# Fitting an antibody to isopentenyl-diphosphate delta-isomerase

The surface this antibody Fv covers on bacterial isopentenyl-diphosphate delta-isomerase is made of strands, helices and loops. The heavy chain lies across the strands and an acidic helical patch, while the light chain reaches loops near the target's N-terminus.

Target sequence: MEKVVLVNSQDEVLGQMEKMQAHENGLLHRAFSVFLFNKQGEMLLQKRAGEKYHSPNQWTNACCSHPRLGESYPDAAKRRIKEELGIDCDLTEKFHFIYKADVGDGLWEHELDYVFTGDFDGDFNLNPDEVSEIRYISLADLQKEIAENPDHFTEWFKIILDEYLSQLK

Starting antibody: VH: QVQLQQSGAELVKPGASVKLSCKASGYIFTIYFIYWVKQRPGQGLEWIGEIYPKHGNTNFNEKFKSKATLTVDKSSSTAYMQLSSLTSEDSAVYYCTRESQKFYWGQGTLVTVSA VL: DIQMTQSPASLSVSVGETVTITCRASENVYDFLAWYQQKQGKSPQLLVYAADSLEDGVPSRFSGSGSGTQYSLKINSLQSEDFGSYYCQHNYGILPTFGGGTKLEIK

A model of the two together, with the target as the first chain:
């Protein structure tokens, strides 16, 4: 049973909670987002597997997940890109932010999200339980796709691109 | 830049309804909560409720559950609040606001309920 | 719903004085506490967020403190532009609420 780390707005630990309970109650918890780019400067997207508890079959950044209690954000990010994508790469922390989103079916996202970037051009070994597809896309084409079909993309990914795009550099 | 442009002042009779609008620009309308706030003359701020435009899902302050109805029109990036069964207690300035890292506020709409 | 009790409701003070406004939550709000200033006829303006973090551009004579259920806004050496109304607001969980406000008037 997966748990998340509950925090206050200053990232001080308040405890742990079962992941679904935290999402049902809109409680702030730790998260991270990884953005990967190839040599051409294109962004890696993953398509979330159909069995994910919210936002199934939507496109998003390379990896999004939750640190465990006592796990640092960089260690959690490296752990999950290995688990989901089968890769290792160097990651740079860029910024953090807090967001709320209604992801439907009585679930809310309320996350303190630490954002990492990295460069990767190698081979992947996808975990099909987590990720159904990947692709690279230019930022211009990505923004066009989001404008045309916003419901194909996760809420947090759209927030990051809408408000924090310049900070990904 | 984020802007919330609210509709103009309303003079309405007791027992009537009024629909206020809040047109958003400068951001992706569907992915941020819109909140509505009431302020009576010389009094404090009260949260009325919230709506998430993507789904249209709402949550209300208990005081306002039977008074206010929140909707959106995604094609025009406009949020609406309808106030029903108006009384003099409903005379106030009403704000819409959008949350992200900070709240962005509309300019307010004055509603005056007068016989 | 989490209720916010703000005190005092009004203050009449002179330029140069130091003022403390308090806000009590009916339950722990975990530092999801903001302070706003409102001038007559204007929208509220953020002063402090996360209980003690000063918004960019706000003068350093403003400070927030507190935790749990008890929070304060302090204004050192009041200036003439500081008169107006002040509100605390929690944003813990799904539904935020405001305190009742404090009207700060020139003596």
């Amino acid at each position: 049973m997966e748990k998340v780390v509950l925090v206050n707005s200053q990232d001080e630990v308040l405890g742990q909670m079962e992941k679904m309970q935290a999402h049902e109650n809109g409680l702030l918890h730790r998260a991270f987002s990884v953005f990967l780019f190839n040599k051409q400067g294109e962004m890696l997207l993953q398509k979330r597997a159909g069995e994910k508890y919210h936002s199934p079959n939507q496109w998003t950044n390379a990896c999004c997940s939750h640190p465990r209690l006592g796990e640092s954000y960089p260690d959690a990010a490296k752990r999950r890109i290995k688990e989901e994508l089968g890769i290792d790469c160097d990651l740079t922390e860029k910024f953090h932010f807090i967001y709320k989103a209604d992801v439907g079916d009585g679930l809310w996202e309320h996350e303190l999200d630490y954002v990492f970037t990295g460069d990767f051009d190698g081979d992947f070994n996808l975990n099909p339980d987590e990720v159904s597809e990947i692709r690279y896309i230019s930022l211009a084409d990505l923004q066009k796709e989001i404008a045309e079909n916003p419901d194909h993309f996760t809420e947090w990914f759209k927030i990051i691109l809408d408000e924090y795009l310049s900070q990904l550099k | 830049q984020v802007q919330l442009q609210q509709s103009g002042a309303e003079l309405v009779k007791p027992g009537a309804s009024v629909k206020l609008s809040c047109k958003a620009s400068g951001y992706i309308f569907t992915i941020y909560f819109i909140y509505w706030v009431k302020q009576r003359p010389g009094q404090g701020l009260e949260w009325i409720g919230e709506i998430y435009p993507k789904h249209g899902n709402t949550n209300f302050n208990e005081k306002f559950k039977s008074k206010a109805t929140l909707t959106v029109d995604k094609s025009s990036s406009t949020a609406y609040m309808q106030l029903s069964s108006l009384t003099s207690e409903d005379s106030a300035v009403y704000y819409c606001t959008r949350e992200s890292q900070k709240f962005y506020w509309g300019q307010g709409t004055l509603v005056t309920v007068s016989a | 719903d989490i209720q916010m009790t703000q005190s005092p409701a009004s203050l009449s003070v002179s330029v140069g004085e130091t003022v403390t406004i308090t806000c009590r939550a009916s339950e722990n709000v975990y530092d999801f506490l903001a302070w706003y200033q409102q001038k007559q006829g204007k929208s509220p303006q953020l002063l402090v967020y996360a209980a003690d973090s000063l918004e960019d551009g706000v003068p350093s004579r403003f400070s927030g403190s507190g935790s749990g259920t008890q929070y304060s806004l302090k204004i050192n050496s009041l200036q003439s532009e500081d008169f107006g109304s002040y509100y605390c607001q929690h944003n813990y969980g799904i539904l935020p609420t405001f305190g009742g406000g404090t009207k700060l008037e020139i003596k």

Every structure and every verdict on binding here comes from computation, not measurement. Residues are numbered sequentially along each chain, without an antibody numbering scheme. Each round modifies the reference, the best design so far, and is judged against it.

## Round 1

What does light-chain D52N do?

Prediction: The effect is about neutral, and the reference stays. Aspartate and asparagine both only graze target Q10 from CDR-L2, so the charge seems to matter little here.

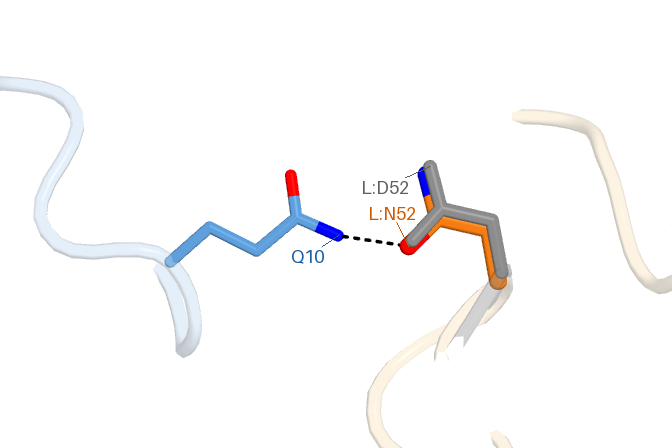
Light-chain D52N is shown beside target Q10, with the old side chain gray, the new one orange and the target blue. These views use one predicted model apiece and draw its polar contacts as dashes; only those that persist from model to model count as bonds in the text.

## Round 2

How does heavy-chain H55N/S100Y fare?

Prediction: It brings a large predicted loss. In the reference, heavy-chain H55 in CDR-H2 hydrogen-bonds to the backbone of target D102 and rests against G104, while heavy-chain S100 in CDR-H3 bonds to target E163. The variant cannot be placed reliably, so its contacts are unknown.

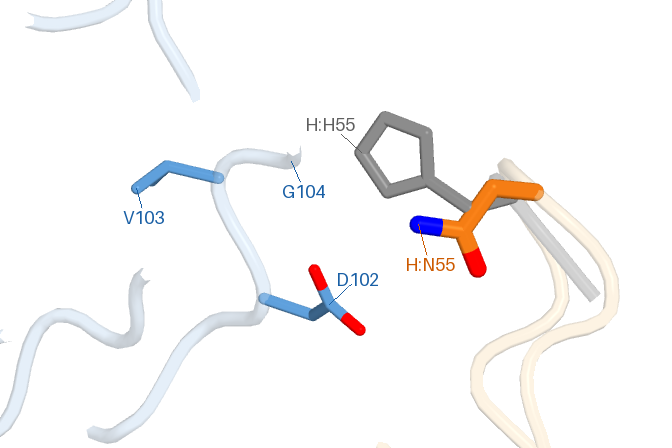
Heavy-chain H55N is shown with target D102, V103 and G104.

## Round 3

What follows from heavy-chain Y52R/R98K?

Prediction: The pair is predicted to destabilize the complex greatly. Heavy-chain Y52 lies against target A101 and D102 and hydrogen-bonds to E155, and heavy-chain R98 forms a salt bridge with target E163. Losing the ring or shortening the basic side chain could be costly, but no dependable model emerges to show which.

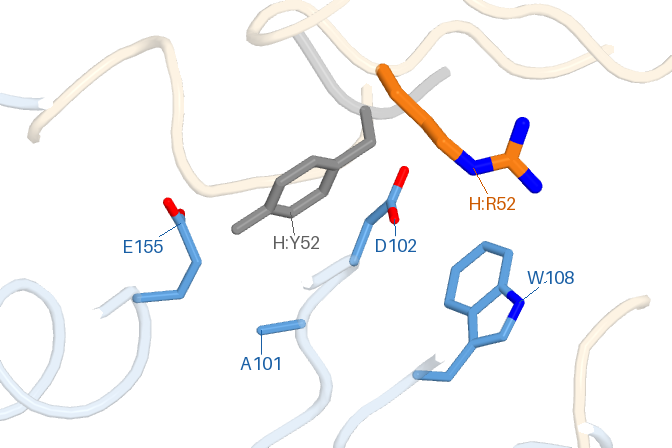
Heavy-chain Y52R appears among target A101, D102, W108 and E155.

## Round 4

What about heavy-chain Y32W/H55E?

Prediction: The predicted effect is strongly negative, and the binding geometry becomes uncertain. Heavy-chain Y32 in CDR-H1 touches target I159 and hydrogen-bonds to D162 and E163. Tryptophan lacks its hydroxyl, and the new glutamate might be repelled by target D102.

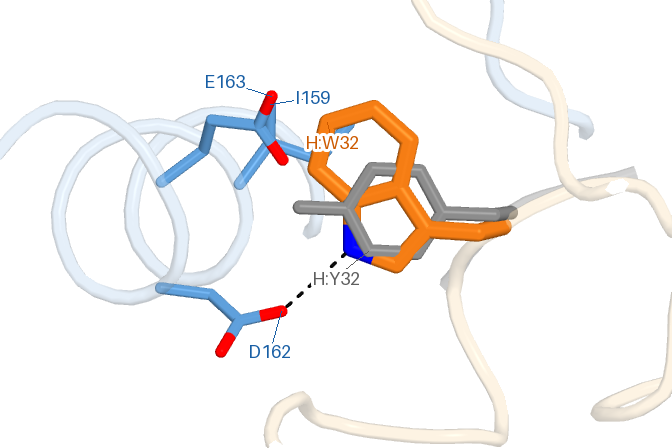
Heavy-chain Y32W is shown with target I159, D162 and E163.

## Round 5

How does the complex respond to heavy-chain I28N/H55M?

Prediction: A large predicted loss results, with no trustworthy placement. Heavy-chain I28 in CDR-H1 leans on target D162 and bonds to it through the backbone. Every replacement of heavy-chain H55 so far accompanies a steep loss, which suggests that histidine matters, although none is tested alone.

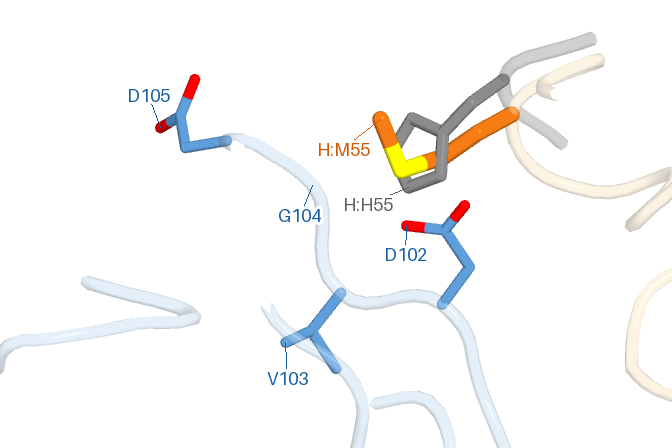
Heavy-chain H55M, laid onto the earlier design's pose, is shown with target D102, V103, G104 and D105.

## Round 6

What happens with heavy-chain I28R/F33I?

Prediction: These changes are predicted to destabilize the complex severely, so the starting design remains the reference. Heavy-chain F33 sits against target K100, A101, D102 and W108, a patch that isoleucine may cover poorly. The variant's arrangement is unresolved, and the arginine could also contribute.

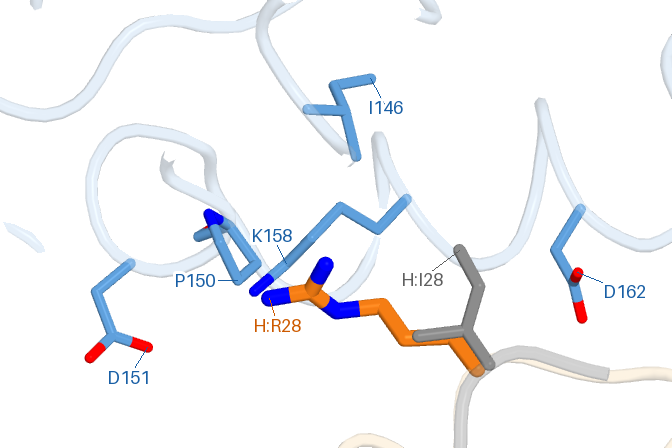
Heavy-chain I28R, laid onto the earlier design's pose, appears with target I146, D151, K158 and D162.

## Round 7

Where does light-chain F32E/D52N lead?

Prediction: It gives a predicted gain, and both changes enter the reference. Light-chain F32 in CDR-L1 rests on target N8, S9 and L28, whereas glutamate hydrogen-bonds to target H110. Heavy-chain Q101 also gains a bond to the backbone of target I98, while heavy-chain Y32 and H55 lose bonds to target E163 and D102, respectively. Since D52N alone is about neutral, F32E probably drives the gain.

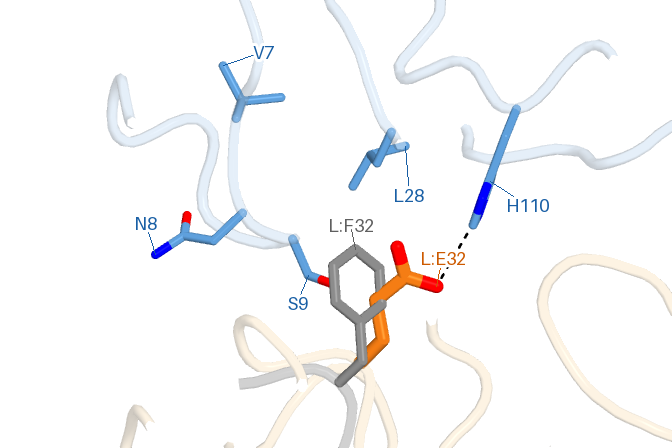
Light-chain F32E is shown with target N8, S9, L28 and H110.

## Round 8

How does light-chain E32T/Y92F compare?

Prediction: The predicted effect is negative, and neither change is kept. Threonine loses the bond to target H110 and finds no lasting partner, while phenylalanine touches target L27 as tyrosine does. The shorter reach of threonine is the likelier cause.

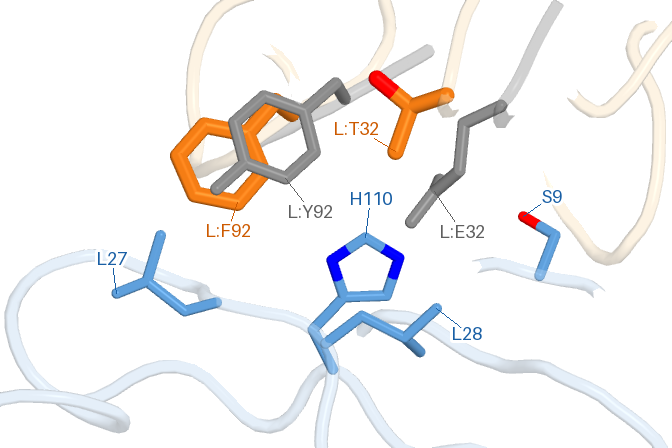
Light-chain E32T/Y92F appears with target S9, L27, L28 and H110.

## Round 9

What does light-chain I94R do on its own?

Prediction: It is predicted to stabilize the complex and is carried forward. Both side chains lie against target W108 from CDR-L3, so that contact does not explain the gain. The heavy-chain hydrogen bonds lost in round 7 return, though some packing elsewhere lapses. A positive charge may also suit this generally acidic target.

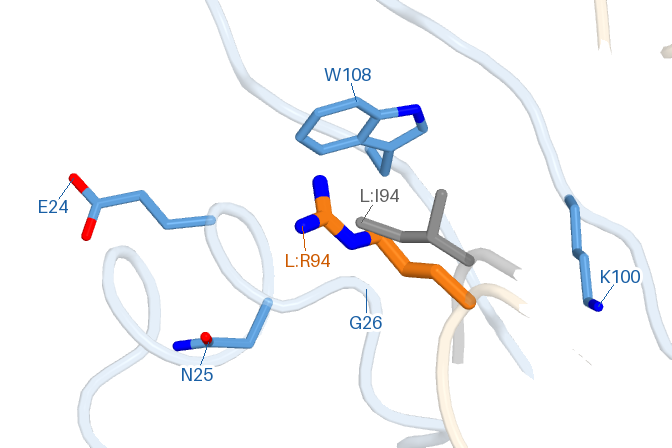
Light-chain I94R is shown with target E24, N25, K100 and W108.

## Round 10

What comes of heavy-chain S100Y with light-chain A50Q/G93D?

Prediction: The result is a predicted loss, and the reference stands. Tyrosine trades serine's bond to target E163 for packing against target Y99, I159, E163 and Y164, plus a bond to Y164. Light-chain position 50 shifts from target Q10 to S9, and light-chain D93 only brushes target K100. These contacts reveal no clear culprit.

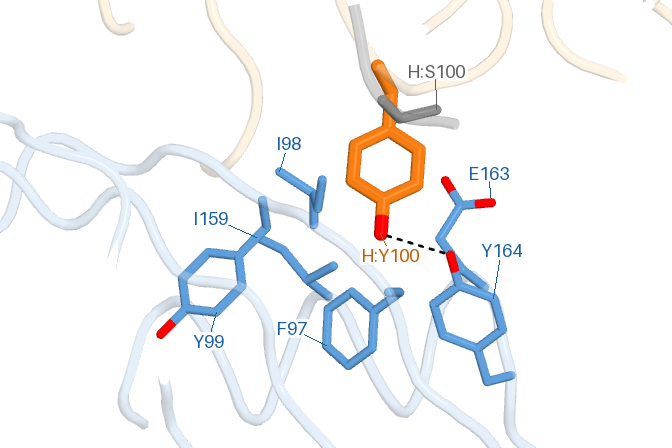
Heavy-chain S100Y appears among target Y99, I159, E163 and Y164.

## Round 11

How does heavy-chain I31V/S100L turn out?

Prediction: The predicted effect is positive, making this the reference. Valine keeps isoleucine's contacts with target K158 and I159. Leucine gives up serine's hydrogen bond and nestles against target Y99, I159, E163 and Y164, while heavy-chain Q101 gains packing on target F97 and I98. Leucine may fit this partly hydrophobic patch better than the bulkier tyrosine, but neither is tested alone.

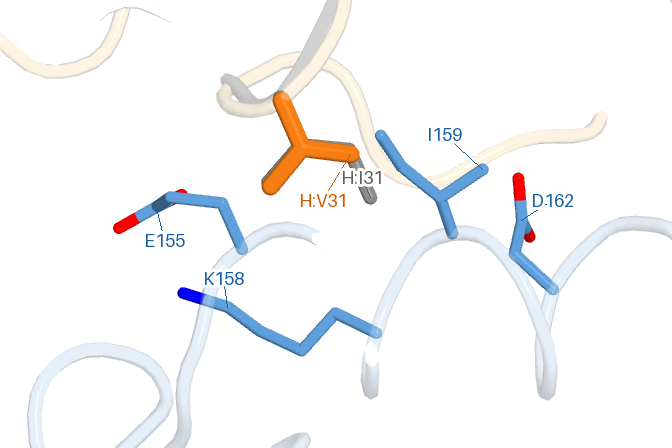
Heavy-chain I31V is shown with target E155, K158, I159 and D162.

## Round 12

What is the effect of heavy-chain K54P with light-chain R94T?

Prediction: There is a large predicted loss, and both are dropped. Proline removes the salt bridge between heavy-chain K54 and target E155 and may strain CDR-H2. Threonine still touches target W108 but lacks arginine's charge. Light-chain E32, which bonds to target S9 in the current reference, switches back to H110. Either lost charge could matter.

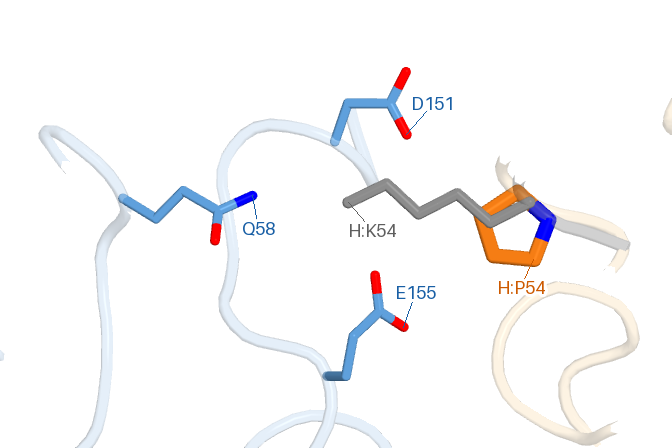
Heavy-chain K54P appears with target Q58, D151 and E155.

## Round 13

And light-chain Y92I/R94P?

Prediction: This pair is predicted to destabilize the complex sharply and is set aside. Isoleucine loses tyrosine's faint contact with target L27, while proline stays against target W108. Hydrogen bonds to the backbones of target I98 and S9 disappear elsewhere, hinting that an altered CDR-L3 disturbs the wider fit.

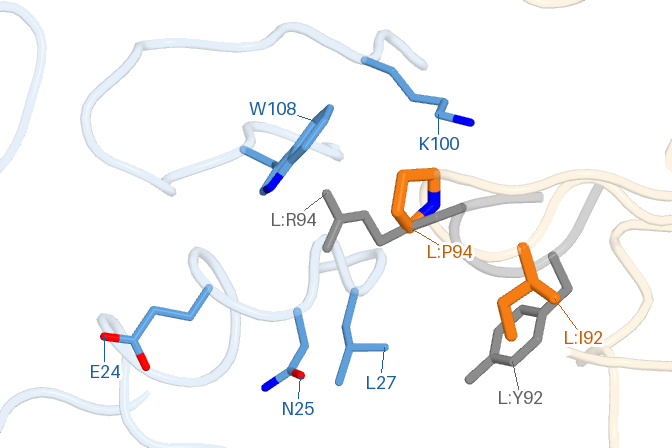
Light-chain Y92I/R94P is shown with target N25, L27, K100 and W108.

## Round 14

What happens when heavy-chain I28M/E99Y joins light-chain N91D?

Prediction: Together they yield a predicted gain and become the reference. Methionine preserves the contacts with target K158 and D162. Heavy-chain E99 gives up its salt bridge to target K100, and the new tyrosine lies against target Y99 and K100. Light-chain D91 takes over that salt bridge, replacing asparagine's hydrogen bond. The exchange plausibly adds packing while keeping the lysine paired, although no change is isolated. Heavy-chain R98 meanwhile loses its bridge to target E163.

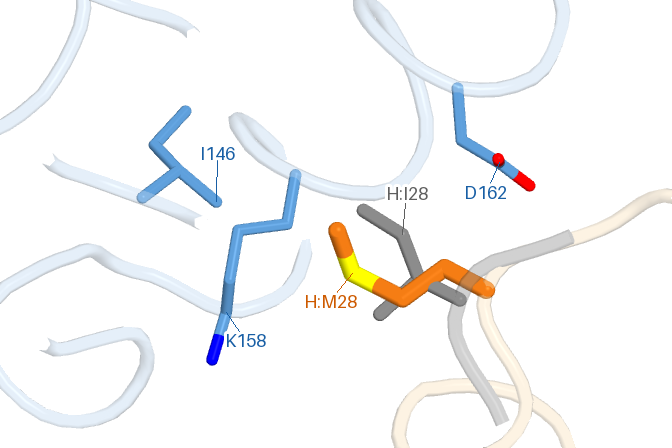
Heavy-chain I28M appears with target I146, K158 and D162.

## Round 15

How does heavy-chain F33Y with light-chain Y30I fare?

Prediction: The predicted effect is negative, leaving the reference in place. The new tyrosine hydrogen-bonds to target W108 but loses phenylalanine's packing on D102 and W108. Light-chain I30 keeps the contacts with target N8 and L14 and adds packing on N8. This points tentatively to the added hydroxyl displacing the heavy-chain ring.

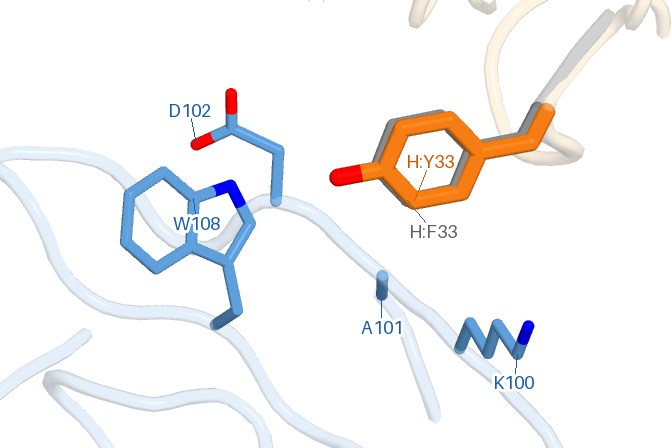
Heavy-chain F33Y is shown with target K100, A101, D102 and W108.

## The resulting design

The best design comes from round 14, a large predicted gain over the start. It carries heavy-chain I28M/I31V/E99Y/S100L and light-chain F32E/D52N/N91D/I94R.

Final antibody: VH: QVQLQQSGAELVKPGASVKLSCKASGYMFTVYFIYWVKQRPGQGLEWIGEIYPKHGNTNFNEKFKSKATLTVDKSSSTAYMQLSSLTSEDSAVYYCTRYLQKFYWGQGTLVTVSA VL: DIQMTQSPASLSVSVGETVTITCRASENVYDELAWYQQKQGKSPQLLVYAANSLEDGVPSRFSGSGSGTQYSLKINSLQSEDFGSYYCQHDYGRLPTFGGGTKLEIK

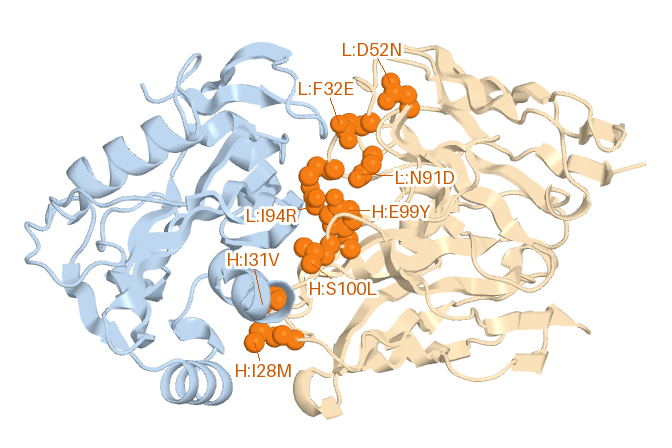
The whole final complex shows the target in pale blue and the antibody in pale orange, with side chains that differ from the start as orange spheres.

## What this target wants

Along the target's strands, the predictions favor aromatic packing from heavy-chain F33, Y52 and Y99, with light-chain D91 pairing with target K100 and heavy-chain H55 and N57 bonding to target D102. On the helices, they favor hydrophobic side chains at heavy-chain positions 28, 31 and 100, heavy-chain Y32 bonding to target D162, and heavy-chain K54 opposite target E155. Toward the loops, they prefer light-chain E32 near target S9 and light-chain R94 against target N25 and W108.

Only light-chain I94R shows its predicted gain in isolation, so the other preferences are inferred from contacts and combined changes. With that caution, the predictions argue against replacing heavy-chain Y32, F33, Y52 or H55, shortening light-chain E32, or putting proline at heavy-chain position 54 or light-chain position 94, where positive side chains are favored.